Designing an antibody against a Methanobrevibacter HIRAN domain-containing protein

Target, a HIRAN domain-containing protein from Methanobrevibacter: MVDFSEMFITVNGTSFFHGVKPFQIGSILKLVKDPENLHDGEAIKVLMRYAGQVGFVANSPKTVAKGAMSAGRIYDKIMNPDYAKVRFIFKDSIIAQVLSHDELEQEKSDENSDVNKI

Starting antibody Fv, with heavy (HC) and light (LC) chains each numbered sequentially: VH: EVQLVESGGGLVQPGGSLRLSCAASGFTFSNYFMNWVRQAPGKGLEWVSYILPPNLMIYYADSVKGRFTISRDNAKNSLYLQMNSLRAEDTAVYYCARVLGGIGVQIIDSSLAYWGQGTLVTVSS VL: DIVMTQSPLSLPVTPGEPASISCRSSQSVLSSFGLTYLDWYLQKPGQSPQLLIYLASNRASGVPDRFSGSGSGTDFTLKISRVEAEDVGVYYCMQDKDDYTFGQGTRLEIK

Modelled complex:
């Protein structure tokens, strides 16, 4: 059961990489903190299997979906790296949920999960 | 089948408040974005607000921001619109509408596939 | 905001003849995912609006095949191949790429 009250994020900046084509519901995203980012000290990169970097966790009121958390709000609450799964796509917004410890362990137990391959 | 029934409309003075309700049935309510759309007498359609459960992705038209609050109660299959600081230009029939695509499809289609009958709000001295 | 402009605003038609309604958006309604967020709605006299066409060209459930939508980018057309008396009402185009914006409406009447 998806818990809609916790750690949802928005992926943005996709046009600087591969556009939106890599993303679909269930896609596993790797979250990597980017403290050396010249434009945002709270930047979190988003990576996918085969594609490498595909975007960033959104960190602006204009880009973060309402009810989701900005990169700045999650920065100290996630591991480095951490993982998220795309839960839905609405209009042009890609919405993912940061995996809980139990969910991450379940994904790791599947040797073919992208968690093991990113 | 899908049914949406609005209620709570009526006559109110400028500056007053009203709370509209929309009772939903015939589908898994918690899986769908829900909308309010209004139509002033003799005029066209104007979107007001939408909401996804559980209060994720709440958006308002600029004309109502700060005065209207959309909410939902998934246990009661009900959508609400709290309207405060009402103005004459808020006079309209208010429709509840459900989007075409629910959670679980690849891309949620936000087309307004199902509409209630509407409830009339009149803001007048 | 994306402004939707319809023409004509009033459309008298003879039963059995074709009808065409134009809709233009101020910006592209094509999404990054390749979907065209353009709908057509019909509001018959005394009724709630009903969805006719979604994603520019898909007929909604129960809509007769005499209705068709076409167009891309910013220019869109709704066609009715043979108008029937039950088709009278106000037709709205709507974009749902960036919030929701409706056109002004086109009143279709039998002459």
């Amino acid at each position: 059961m998806v818990d809609f009250s916790e750690m949802f994020i928005t992926v943005n900046g996709t046009s600087f990489f591969h556009g939106v084509k890599p993303f679909q519901i269930g896609s596993i995203l790797k979250l990597v903190k980017d403290p050396e980012n010249l434009h945002d000290g709270e930047a979190i990169k988003v990576l996918m299997r085969y594609a490498g970097q595909v975007g960033f966790v959104a960190n602006s009121p204009k880009t973060v979906a309402k009810g989701a958390m900005s990169a700045g709000r999650i920065y100290d609450k996630i591991m480095n790296p951490d993982y998220a799964k795309v839960r839905f796509i609405f209009k042009d917004s890609i919405i993912a949920q940061v995996l809980s410890h139990d969910e991450l362990e379940q994904e790791k137990s599947d040797e073919n999960s992208d968690v093991n391959k990113i | 089948e899908v049914q949406l029934v609005e209620s709570g409309g009526g006559l109110v003075q400028p500056g007053g408040s009203l709370r509209l309700s929309c009772a939903a049935s015939g589908f898994t309510f918690s899986n769908y974005f829900m909308n309010w759309v209004r139509q002033a007498p003799g005029k066209g359609l104007e979107w007001v607000s939408y909401i996804l459960p559980p209060n994720l992705m709440i958006y308002y038209a600029d004309s109502v921001k700060g005065r209207f609050t959309i909410s939902r109660d998934n246990a009661k299959n009900s959508l609400y619109l709290q309207m405060n600081s009402l103005r004459a230009e808020d006079t309209a029939v208010y429709y509840c509408a459900r989007v075409l695509g629910g959670i679980g499809v690849q891309i949620i289609d936000s087309s307004l596939a199902y509409w209630g009958q509407g409830t009339l709000v009149t803001v007048s001295s | 905001d994306i402004v939707m402009t319809q023409s004509p605003l009033s459309l008298p038609v003879t039963p059995g003849e074709p009808a065409s309604i134009s809709c233009r958006s101020s910006q592209s309604v094509l999404s990054s995912f390749g979907l065209t967020y353009l709908d057509w709605y019909l509001q018959k006299p005394g009724q709630s609006p009903q969805l006719l066409i979604y994603l520019a060209s898909n007929r909604a459930s129960g809509v007769p095949d005499r209705f068709s939508g076409s167009g891309s980018g910013t220019d869109f057309t709704l066609k009715i191949s043979r108008v029937e008396a039950e088709d009278v009402g106000v037709y709205y185009c709507m974009q749902d790429k960036d919030d929701y914006t409706f056109g002004q409406g086109t009143r279709l009447e039998i002459k």

Every structure and binding effect described here is predicted by computation, not measured.

In the starting design, HC F33 rests against target F90, and LC S31 grazes target D92. Is predicted binding preserved, improved or reduced by HC F33Y/LC S31R?

Predicted binding is greatly reduced, and the starting design stays. The variant cannot be placed reliably on the target. A hydroxyl may be unwelcome beside the nonpolar F90, or arginine may be too large for its site, but the paired substitutions cannot be judged separately.

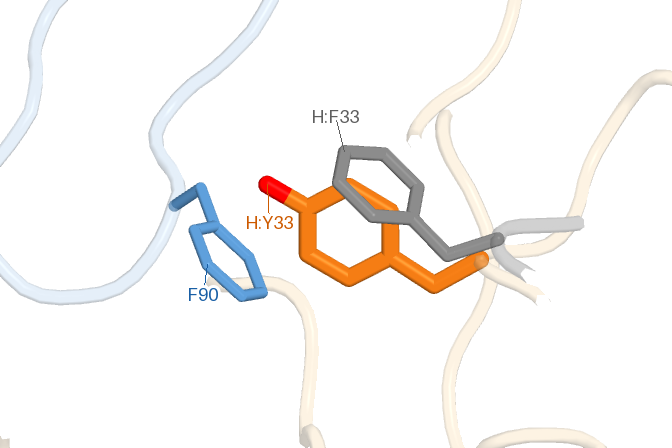
HC F33Y beside target F90, with the old side chain in gray, the new one in orange and target residues in blue. The close-ups each come from a single predicted structure, whose polar contacts are dashed; a bond that most other predictions lack is treated as absent in the text.

HC M57 lies against target A65, F90 and I95 and forms a backbone hydrogen bond with target K66, while LC D96 brushes target K91. If only predicted gains are worth keeping, does HC M57D/LC D96Y qualify?

It does not: predicted binding falls sharply, and no dependable bound structure emerges. Putting a charged aspartate into methionine's hydrophobic surroundings is probably costly, though the bulky LC tyrosine may share the blame.

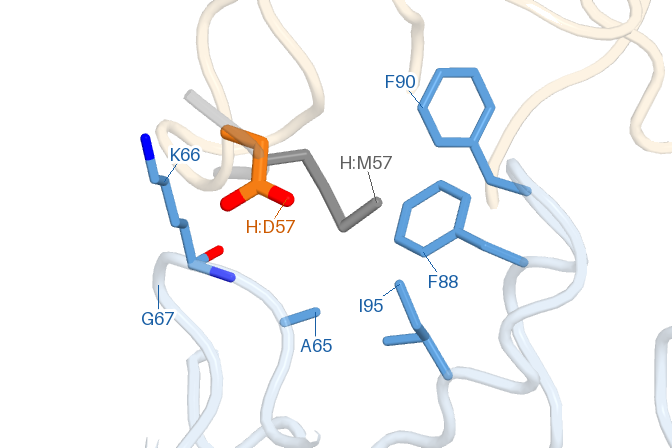
HC M57D with target A65, K66, G67, F88, F90 and I95.

HC S110 contacts target F90, and LC Y100 just reaches target K91. Does HC S110H/LC Y100A favour predicted binding or disfavour it?

It disfavours predicted binding, so the starting design remains. HC H110 still meets F90, but LC A100 has no lasting contact. The backbone hydrogen bond to target K91 passes from LC D99 to LC D98, and HC M57 leaves target A65. Either the larger histidine or the missing ring could be unsettling the fit.

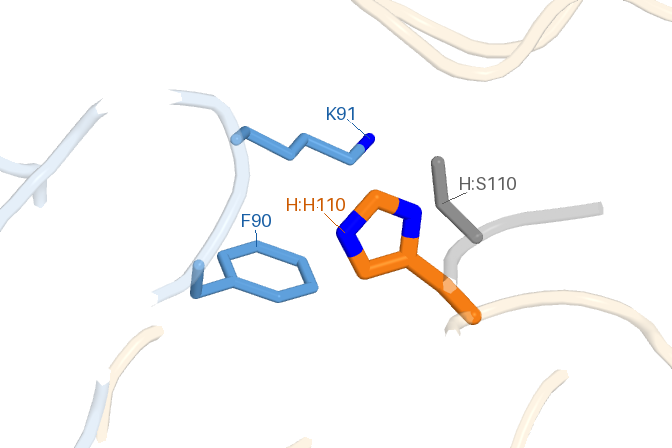
HC S110H with target F90 and K91.

HC L56 sits against target G67 and F88. LC S32 touches target V20 and hydrogen-bonds through the backbone to target D92. Is HC L56F/LC S32K expected to make the antibody stickier?

Yes, it is predicted to be stickier, and it becomes the best design so far. HC F56 moves to target E6 and F8, while LC K32 keeps serine's contacts and also lies against D92. HC Y50 and Q106 gain hydrogen bonds to the backbone of target K66 and F23, respectively, although HC M57 loses target A65 and F90. Lysine's longer chain may cover more surface, but either substitution could account for the gain.

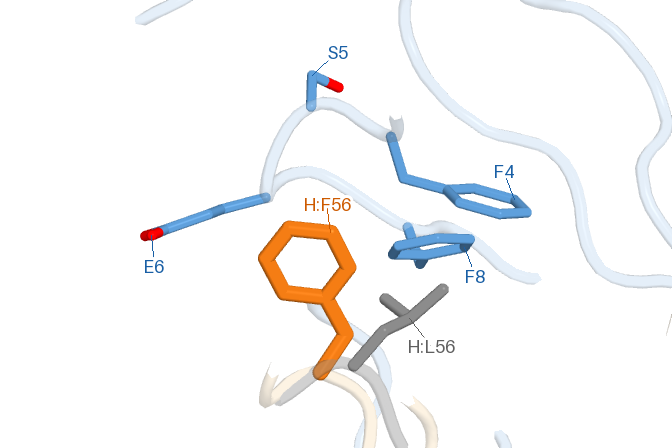
HC L56F with target F4, S5, E6 and F8, the old binder superimposed on the new pose.

LC K32 now contacts target V20 and D92, with a backbone hydrogen bond to D92. Does LC K32M outperform the best design so far in predicted binding?

Yes, it does better in the prediction and is carried forward. Methionine keeps those contacts and adds target I94, while HC S110 gains contact with target K91. A positive charge seems unnecessary here despite the nearby aspartate. A long, nonpolar side chain probably suits V20 and I94 better.

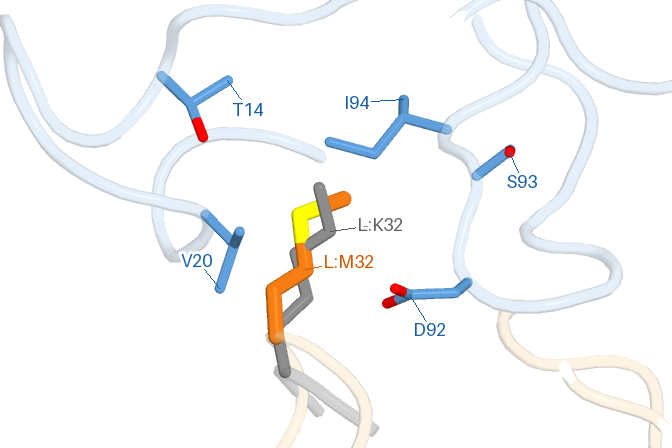
LC K32M with target T14, V20, D92, S93 and I94.

HC Y59 leans on target K66. Is HC Y59F predicted to strengthen or weaken binding?

It is predicted to weaken binding and is dropped. Phenylalanine holds no consistent target contact, HC Y50 loses its hydrogen bond to the K66 backbone, and HC F33 and M57 lose target F88. Since only a hydroxyl is removed, that group probably helps seat this part of the antibody.

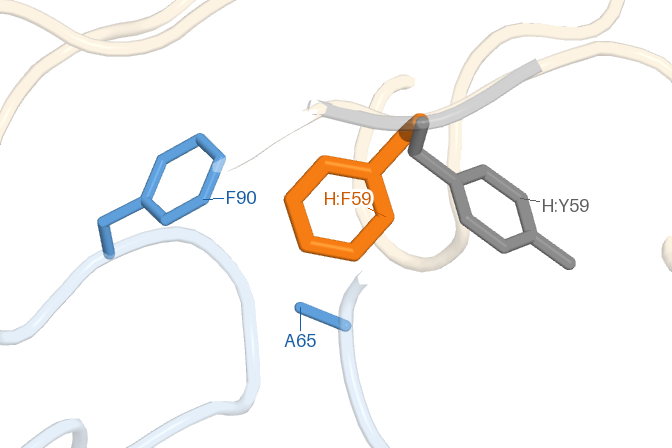
HC Y59F with target A65 and F90, the old binder superimposed on the new pose.

HC I108 touches target F88 and F90 and makes a backbone hydrogen bond with target I89. Does HC I108V preserve, improve or reduce predicted binding?

Predicted binding is roughly preserved, and isoleucine stays. Valine makes the same contacts, including the hydrogen bond. Both side chains are branched and hydrophobic, so isoleucine's extra carbon appears to add little.

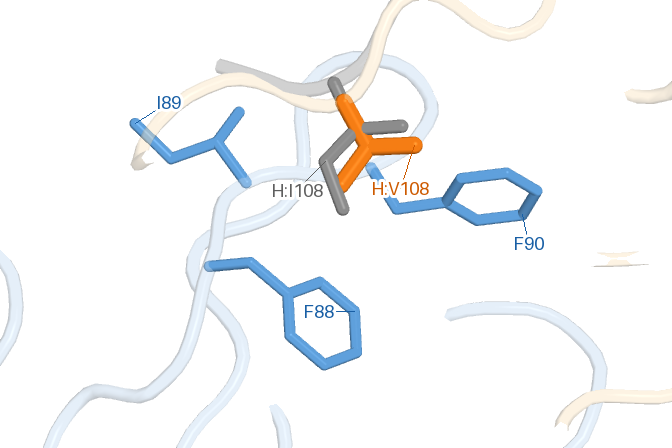
HC I108V with target F88, I89 and F90.

LC S31 now sits against target D92. On a budget that covers only predicted improvements, does LC S31Y make the cut?

No, predicted binding drops steeply, and the substitution is discarded. With no trustworthy bound structure, the reason is uncertain. There may be little room beside D92, which would also fit the earlier loss with arginine here.

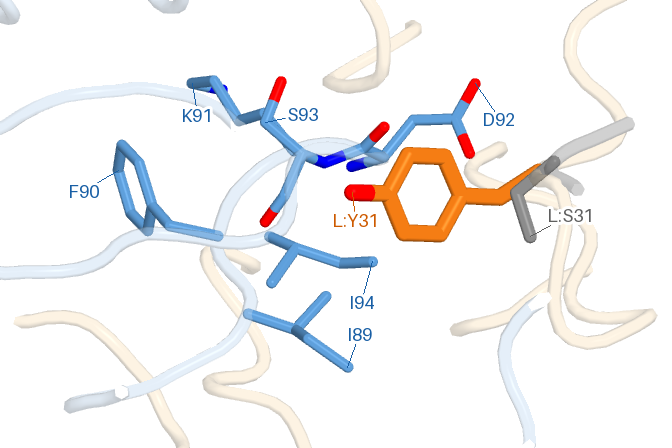
LC S31Y with target I89 through I94, the variant superimposed on the earlier design's pose.

HC G104 only skims target I25. LC M32 contacts target V20, D92 and I94, with a backbone hydrogen bond to D92. Does the prediction favour or disfavour HC G104F/LC M32S?

It strongly disfavours the pair, so LC M32 and HC G104 stay. HC F104 finds no stable contact, and LC S32 keeps only the hydrogen bond. HC Q106 also loses its backbone bond with target I89, and HC Y50 its bond to target K66. Giving up methionine's hydrophobic contacts likely hurts, and replacing glycine may strain the third HC loop, but this step cannot separate the effects.

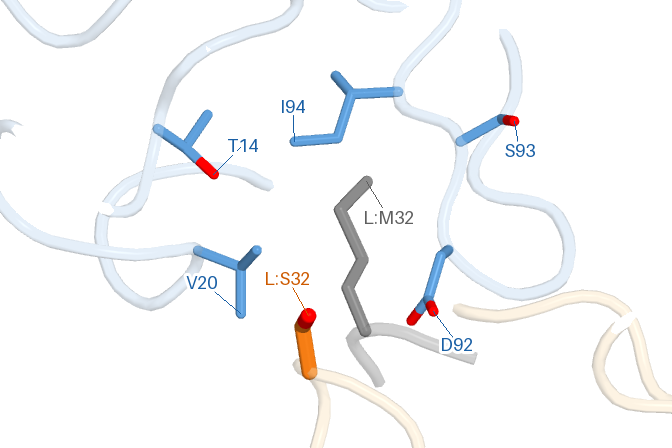
LC M32S with target T14, V20, D92, S93 and I94.

HC F33 now rests against target F88 and F90, and LC D96 has a backbone hydrogen bond to target K91. Should HC F33W/LC D96E make the modelled antibody stickier?

No, it is predicted to be far less sticky and is set aside. Its position on the target is unresolved. Both substitutions keep the chemical class while adding size, which suggests a tight fit at one or both sites. That agrees with the earlier losses involving these positions, although neither is tested alone.

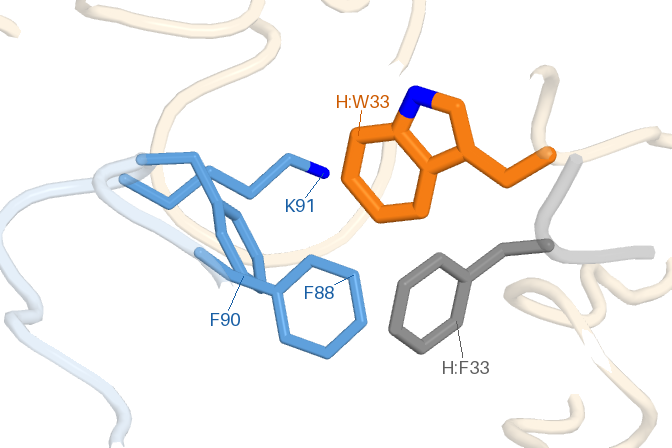
HC F33W with target F88, F90 and K91.

HC P53 has no regular contact with the target, and HC F56 lies against target E6 and F8. Is HC P53S/HC F56L predicted to outperform the best design so far?

Yes, it wins in predicted binding and becomes the best design so far. HC S53 meets target F4, and the restored L56 nestles among target F4, F8, G67 and A68. HC M57 regains target A65 and its backbone bond with target K66, and HC Y59 takes over from Y50 in hydrogen-bonding to the K66 backbone. Removing proline may let this loop settle closer, though leucine's share is not isolated. The result also suggests that HC F56 was not essential to the earlier gain.

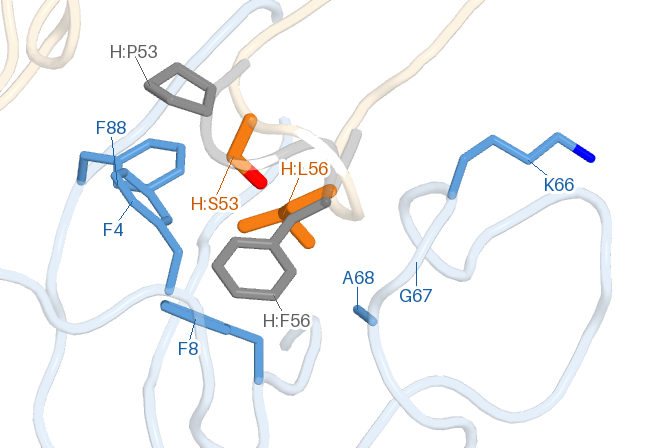
HC F56L and HC P53S with target F4, F8, K66, G67, A68 and F88, the old binder superimposed on the new pose.

LC K97 makes only glancing contact with target K91 and D92. Does LC K97R strengthen or weaken predicted binding?

Neither: predicted binding stays about level, and lysine is kept. Arginine forms a salt bridge with D92, and HC Q106 gains a hydrogen bond to the backbone of target I25. The cost of pulling charged groups away from water may offset the new attraction.

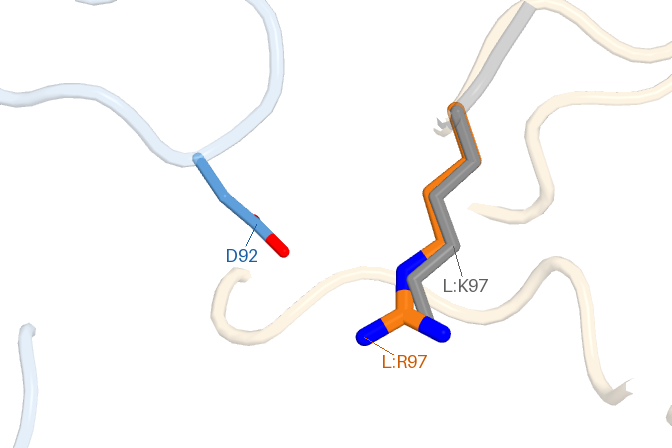
LC K97R with target D92.

HC S30 lightly touches target F4, while HC L56 contacts target F4, F8, G67 and A68. Is computed binding preserved, improved or reduced after HC S30K/HC L56K?

Computed binding is reduced, so neither substitution is kept. HC K30 makes no persistent contact, and HC K56 shifts to target E6, F8 and M69. HC M57 loses target A65 and F88, and its backbone bond moves from target K66 to G67. Lysine probably suits leucine's largely nonpolar site poorly, though HC K30 may contribute.

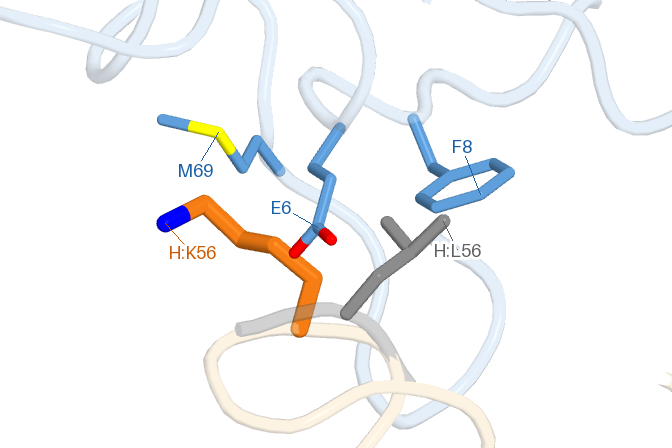
HC L56K with target E6, F8 and M69, the old binder superimposed on the new pose.

HC I108 contacts target F88 and F90 and is backbone-bonded to target I89. LC F33 lies against target V20, I89, D92 and I94. If a variant needs better predicted binding to earn a place, does HC I108W/LC F33V earn one?

It does not; predicted binding is far worse, and no credible bound arrangement is found. Tryptophan may overfill a site that accepts isoleucine or valine, while the LC valine may leave a gap where the ring was. Either could explain the loss.

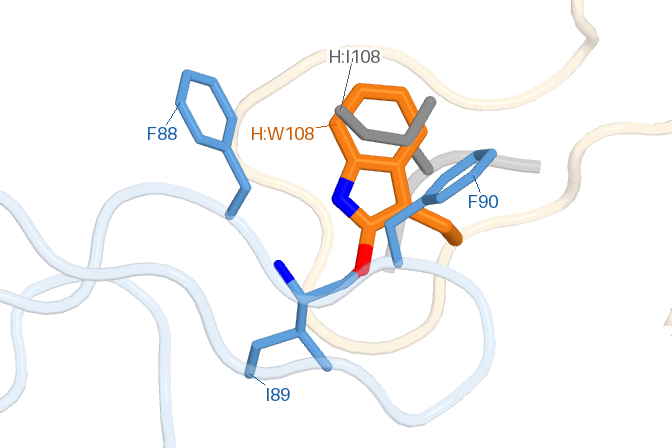
HC I108W with target F88, I89 and F90.

The best design overall comes from the HC P53S/HC F56L step. It differs from the start only by HC P53S/LC S32M, with much better predicted binding and a confidently modelled interface.

Its sequence is: VH: EVQLVESGGGLVQPGGSLRLSCAASGFTFSNYFMNWVRQAPGKGLEWVSYILSPNLMIYYADSVKGRFTISRDNAKNSLYLQMNSLRAEDTAVYYCARVLGGIGVQIIDSSLAYWGQGTLVTVSS VL: DIVMTQSPLSLPVTPGEPASISCRSSQSVLSMFGLTYLDWYLQKPGQSPQLLIYLASNRASGVPDRFSGSGSGTDFTLKISRVEAEDVGVYYCMQDKDDYTFGQGTRLEIK

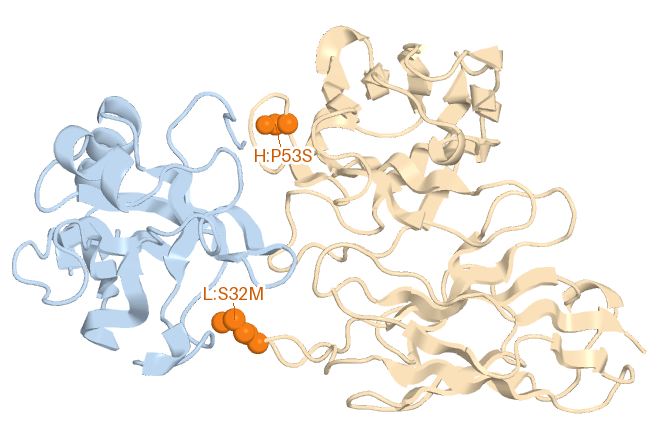
The whole final complex, with the target in pale blue, the binder in pale orange and side chains that differ from the start as orange spheres.

The predictions favour a close hydrophobic fit around target F88 and F90, supplied by HC F33, Y50, L52, M57 and I108, with valine doing about as well at HC 108. Backbone hydrogen bonds link HC Q106 and I108 to target I89, and HC M57 to target K66, where the tyrosine at HC 59 is preferred to phenylalanine. Near target F4 and F8, the favoured combination is serine at HC 53 with leucine at HC 56.

On the light chain, the predictions favour a long, nonpolar residue at LC 32 beside target V20, the aromatic LC F33 against target I89 and I94, and a small serine at LC 31. Target K91 and D92 are held through backbone hydrogen bonds from LC D96, D99 and M32, and an added salt bridge to D92 brings no clear predicted benefit.

The predictions argue most directly against a bulky residue at LC 31 and against removing the HC Y59 hydroxyl. On the weaker evidence of paired substitutions, they also discourage charges at HC 56 and 57, larger side chains at HC 33, 104, 108 and 110 or LC 96, and smaller ones at LC 32, 33 and 100.